The target is an MGMT family protein.

Target sequence: MDREEYVEAVLVAVESIPAGRVATYGDIAEYVGQGGPRQVGAVMREYGGAVGWWRVIRASGIPADEVLDQQIQLLRGDGIRVTNGKVNLREVRWNPEEQL

Starting nanobody, numbered sequentially along the chain: QVQLVESGGGSVQAGGSLRLSCAASGYFNRVYYMGWFRQAPGKEREGVAALSRVLGTTYYADSVKGRFTVSLDNAKNTVYLQMNSLKPEDTALYYCAAVVSPSKDLLRPENYDYWGQGTQVTVSA

All structures and binding outcomes here are computed predictions, not measurements.

## Variant 1

Q: Would the binder bind better or worse after Thr57Ser in CDR2 and Pro102Leu in CDR3?

A: Far worse, as predicted. Binder Thr57 hydrogen-bonds to and rests against target Glu4, while binder Pro102 touches target Met1. Losing threonine's methyl group or proline's rigidity may loosen these contacts, but the variant cannot be placed reliably.

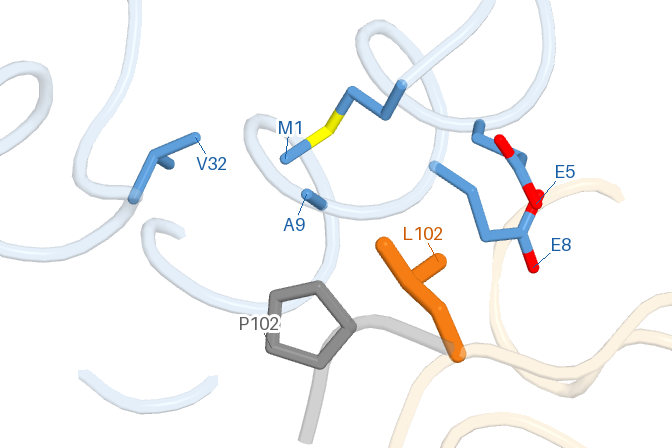
Pro102Leu, with the old side chain gray, the new one orange and target residues, including Met1, Glu5 and Ala9, blue. Only one of the repeated predictions is pictured each time, with dashes for its possible hydrogen bonds; a bond that most other predictions lack is treated as absent in the text.

## Variant 2

Q: Is the variant with Tyr32Leu in CDR1 and Val54Ile in CDR2 predicted to be the better binder?

A: No, it is predicted far worse. Binder Tyr32 covers target Ala9 and Val12, and binder Val54 nestles against target Glu8, Leu11 and Val12. Both replacements are hydrophobic, so shape may matter along this helix, though their new contacts are uncertain.

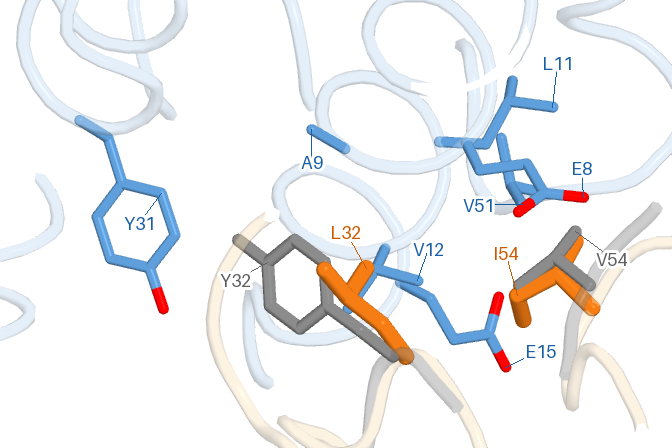
Val54Ile and Tyr32Leu beside target Glu8, Ala9, Leu11 and Val12.

## Variant 3

Q: What happens to affinity when Val54Tyr and Leu55Tyr are introduced into CDR2?

A: Predicted affinity falls sharply. Both original residues make backbone hydrogen bonds to target Glu8, and binder Leu55 also lies against target Val7, Leu11 and Tyr47. No dependable complex emerges, perhaps because two aromatic rings crowd this patch.

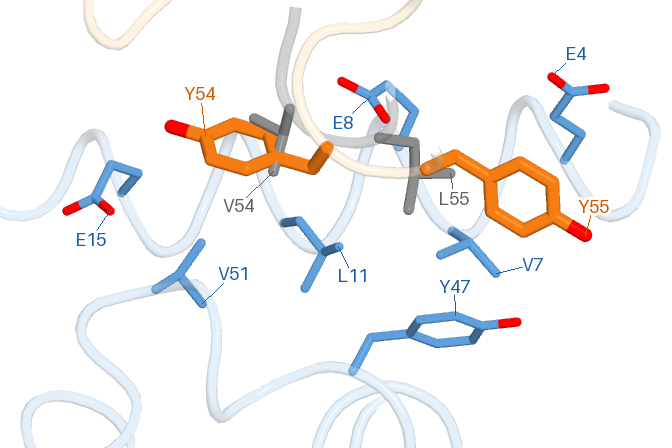
Val54Tyr and Leu55Tyr near target Val7, Glu8, Leu11 and Tyr47.

## Variant 4

Q: Imagine the starting design with Arg30Pro and Tyr33Ala in CDR1 and Ser52Arg in CDR2. How would its affinity compare?

A: Predicted affinity is higher, and all three edits carry forward. Binder position 30 trades a hydrogen bond to target Gln99 for packing against target Val12, while position 33 gives up its contact with target Glu8. Binder Arg52 keeps serine's contact with Glu8 and adds a salt bridge to target Glu4, plausibly suiting this acidic stretch. Binder Ser103 also gains a backbone hydrogen bond to target Glu5. No single edit can take the credit.

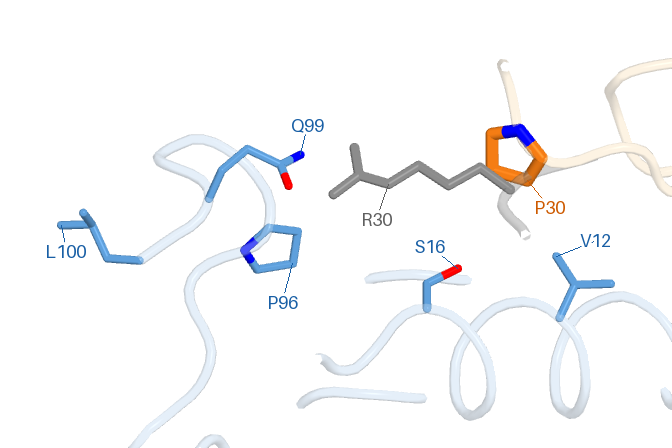
Arg30Pro with target Val12, Ser16 and Gln99.

## Variant 5

Q: What is the net effect of adding Val54Leu and Leu55Arg to the best design so far?

A: A large loss in predicted binding. Binder Val54 currently meets target Leu11, and binder Leu55 meets target Glu4, Val7 and Tyr47. The variant's placement is unresolved, but extra bulk and a charge may suit this largely hydrophobic patch poorly.

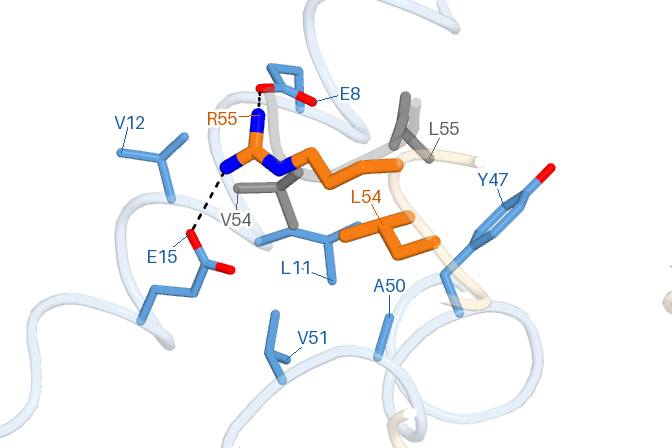
Leu55Arg and Val54Leu near target Leu11, Val12 and Tyr47.

## Variant 6

Q: How does the variant with Val54Arg and the CDR3 edit Lys104His compare with the best design so far?

A: It falls short in predicted affinity, with no trustworthy arrangement on the target. Binder Lys104 only grazes target Asp2 and Glu5, whereas binder Val54 sits against target Leu11. Disturbing that nonpolar contact or removing positive charge near the acids could each contribute.

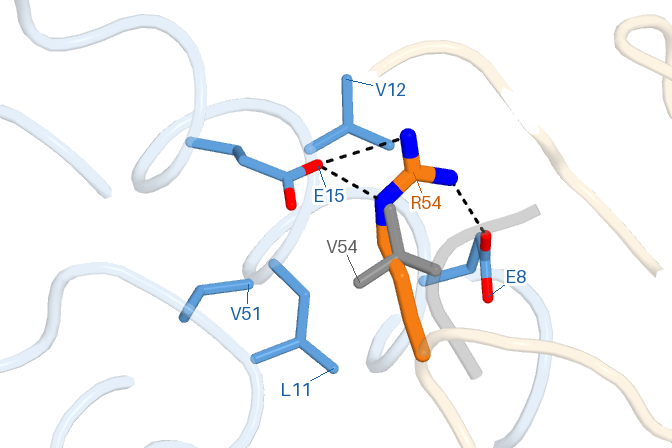
Val54Arg beside target Glu8, Leu11 and Glu15.

## Variant 7

Q: Would the binder bind better or worse after Tyr32Phe, Leu55Tyr and the CDR2 edit Tyr59Arg?

A: Much worse, according to the prediction. The edits involve binder Tyr32 on target Ala9 and Val12, binder Leu55 on target Glu4, Val7 and Tyr47, and binder Tyr59's hydrogen bond to target Glu4. Without a reliable new structure, the cause stays open.

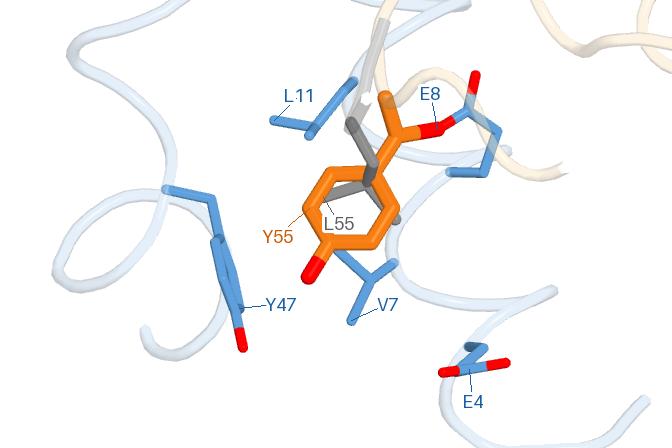
Leu55Tyr among target Val7, Leu11 and Tyr47.

## Variant 8

Q: Is the variant with only Tyr59His predicted to be the better binder?

A: Yes, it is predicted better, and the edit is kept. Binder His59 preserves the hydrogen bond to target Glu4, and binder Val54 gains contact with target Val12. The smaller ring may let CDR2 settle more comfortably against the helix.

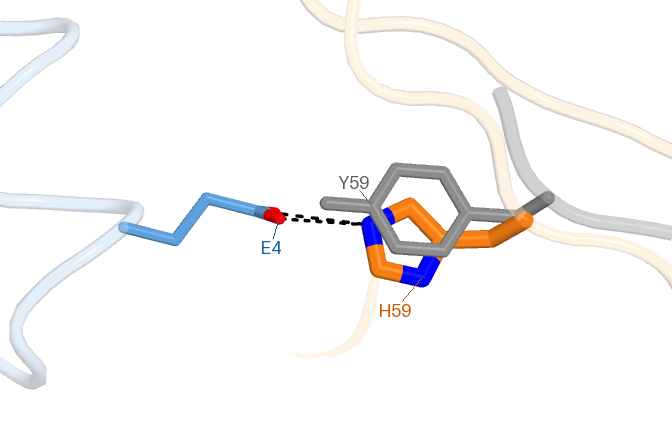
Tyr59His beside target Glu4.

## Variant 9

Q: What happens to affinity when Arg52Lys is introduced?

A: Computed affinity falls. Lysine retains the salt bridge to target Glu4 and contact with Glu8, but misses Glu5. Elsewhere, binder Tyr32 loses target Val12, binder His59 its bond to Glu4, and binder Pro102 its contact with Glu5, although binder Lys104 gains a backbone hydrogen bond to Glu5. Arginine's broad guanidinium group seems to offer more than charge alone.

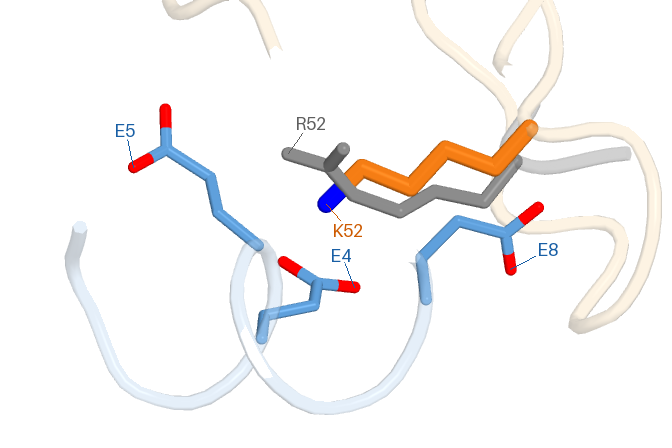
Arg52Lys with target Glu4, Glu5 and Glu8.

## Variant 10

Q: Imagine the best design so far differing only by Asn29Gly in CDR1 and Ser103Arg in CDR3. How would its affinity compare?

A: Modelled affinity is higher, so both edits stay. Binder position 29 loses a faint contact with target Glu15, binder Arg103 merely brushes target Glu5 where serine makes a backbone hydrogen bond, and binder Val54 loses target Val12. These contacts do not explain the gain, though glycine's flexibility or arginine's attraction to an acidic surface might.

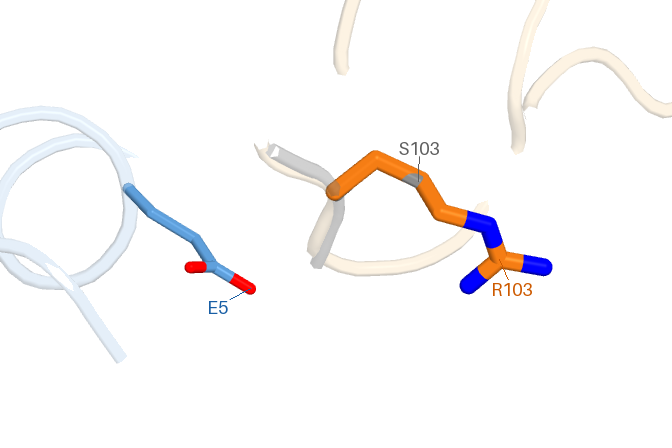
Ser103Arg beside target Glu5.

## Variant 11

Q: What is the net effect of Val54Ile, His59Tyr and Arg103Lys?

A: A large net loss in predicted binding. Binder Ile54 keeps valine's contacts and also reaches target Val12, Glu15 and Val51. Binder Tyr59 still bonds to target Glu4 and binder Lys103 still skims target Glu5, but binder Pro102 loses target Ala9. Undoing the favorable Tyr59His edit may contribute, and added contacts evidently do not guarantee improvement.

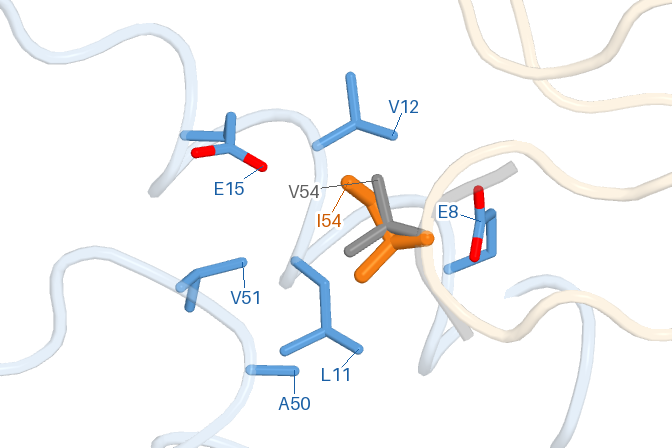
Val54Ile among target Leu11, Val12, Glu15 and Val51.

## Variant 12

Q: How does the variant with Tyr27Asp and Tyr32Glu in CDR1 compare with the best design so far?

A: It falls far short in predicted affinity and finds no convincing fit. Binder Tyr27 has no lasting target contact, but binder Tyr32 covers target Ala9 and Val12. Glutamate probably suits that nonpolar spot poorly, and two added acids may be repelled by the target's glutamates.

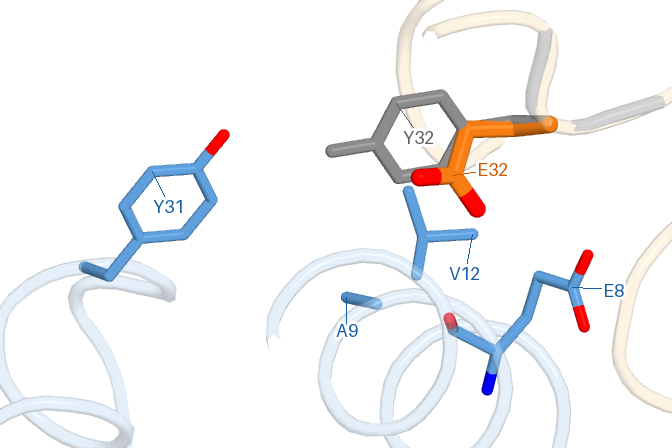
Tyr32Glu, laid onto the earlier design's pose, near target Glu8, Ala9 and Val12.

## Variant 13

Q: Would the binder bind better or worse after Arg52Leu, Arg53Lys and Leu55Trp in CDR2?

A: Far worse, in the prediction. Binder Arg52 and Arg53 form salt bridges with target Glu4 and Glu15, respectively. Leucine cannot keep the first, and tryptophan may crowd target Val7, Leu11 and Tyr47, though the new geometry is uncertain.

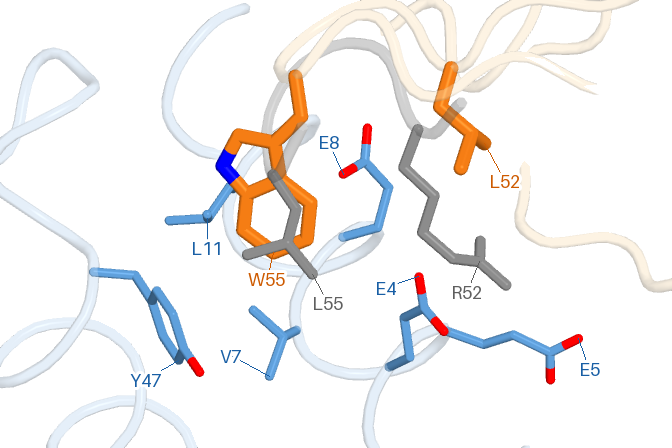
Leu55Trp and Arg52Leu near target Glu4, Val7, Glu8 and Tyr47.

## Variant 14

Q: Is the variant with Arg52Gln, Val54Asn and Leu55Trp predicted to be the better binder?

A: No, it is predicted much worse. The edits remove the charge facing target Glu4, make the partner of target Leu11 polar, and enlarge the residue against target Tyr47. Any could hurt, and there is no credible complex to distinguish them.

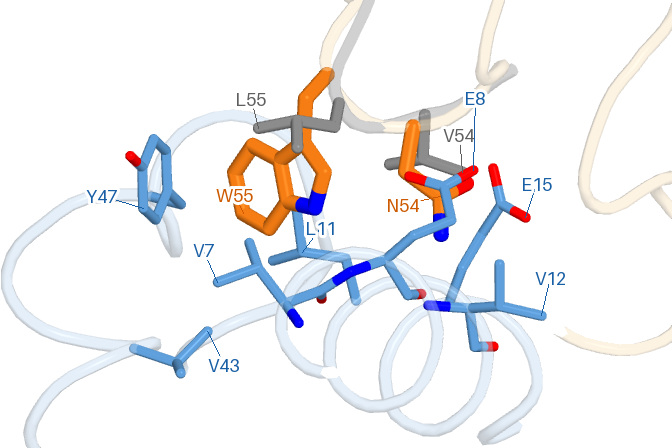
Leu55Trp and Val54Asn, laid onto the earlier design's pose, near target Val7, Leu11 and Tyr47.

## Variant 15

Q: What happens to affinity with Arg53Lys, Leu55Ile and Lys104Arg?

A: Expected affinity drops steeply. Beforehand, binder Arg53 pairs with target Glu15, binder Leu55 fits against target Val7, Leu11 and Tyr47, and binder Lys104 hardly reaches target Asp2 and Glu5. The new contacts are unclear, but since every charge is preserved, side-chain shape probably matters.

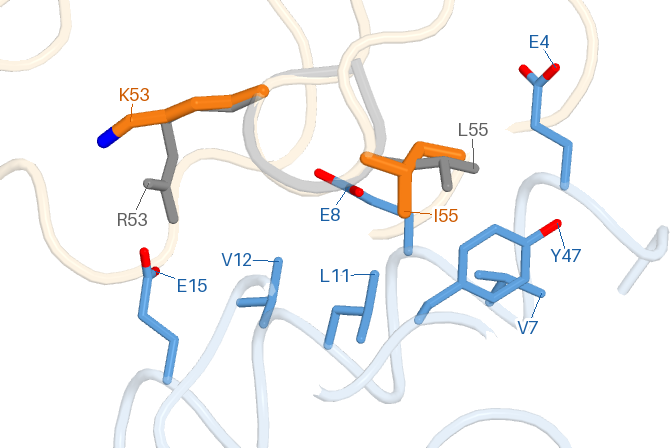
Leu55Ile and Arg53Lys, laid onto the earlier design's pose, near target Glu8, Leu11, Glu15 and Tyr47.

## Variant 16

Q: Imagine changing the best design so far only by Val54Asn and Leu55Phe. How would its affinity compare?

A: Predicted affinity is far lower. Both original residues touch target Leu11 and bond through the backbone to target Glu8. A polar amide and a bulkier ring may unsettle this turn, although the variant cannot be positioned with confidence.

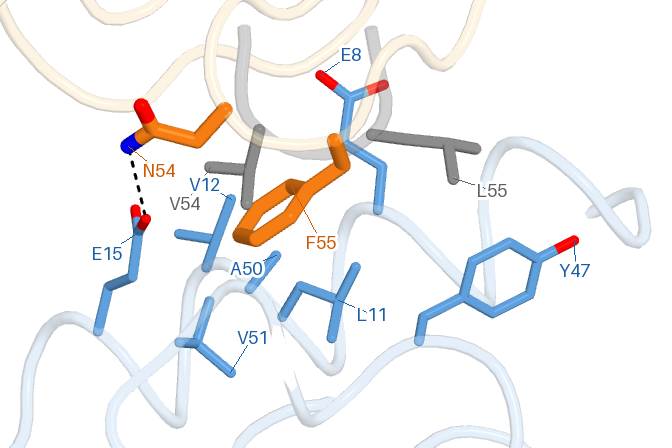
Leu55Phe and Val54Asn near target Glu8, Leu11 and Tyr47.

## What this target wants

The overall best is variant 10, carrying Asn29Gly, Arg30Pro, Tyr33Ala, Ser52Arg, Tyr59His and Ser103Arg. It is predicted to bind far better than the start, with moderate confidence in its interface.

Final sequence: QVQLVESGGGSVQAGGSLRLSCAASGYFGPVYAMGWFRQAPGKEREGVAALRRVLGTTHYADSVKGRFTVSLDNAKNTVYLQMNSLKPEDTALYYCAAVVSPRKDLLRPENYDYWGQGTQVTVSA

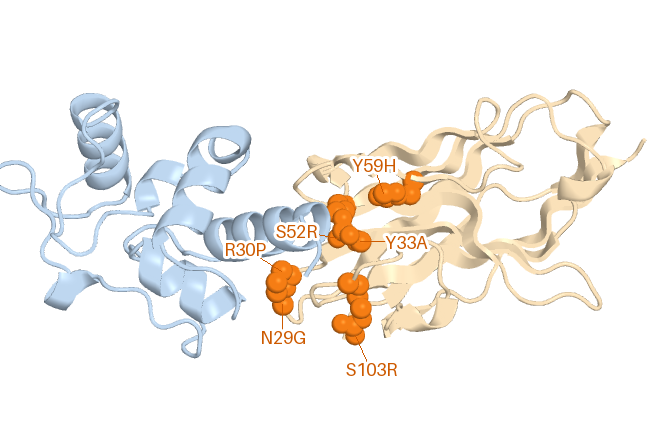
The whole final complex, with the target pale blue, the binder pale orange and side chains that differ from the start as orange spheres.

The predictions favor a binder whose CDR2 meets the target's acidic N-terminal helix with positive charges and hydrogen-bond donors. Binder Arg52 spans target Glu4, Glu5 and Glu8, binder Arg53 pairs with target Glu15, and binder Thr57 and His59 bond to Glu4. Single edits support arginine over lysine at 52 and histidine over tyrosine at 59.

They also favor closely fitted nonpolar contacts. Binder Val54 and Leu55 together cover target Val7, Leu11 and Tyr47, while the backbone of binder residues 53 to 55 holds target Glu8. On the flanks, binder Pro30 and Tyr32 share target Val12, and binder Pro102 rests on target Met1, Glu5 and Ala9.

The predictions argue against adding acids to CDR1 and against larger, polar or differently branched side chains at binder positions 54 and 55. Every variant that alters binder Tyr32, Arg53, Val54 or Leu55 fares worse, though each carries several edits, so the individual costs remain unknown.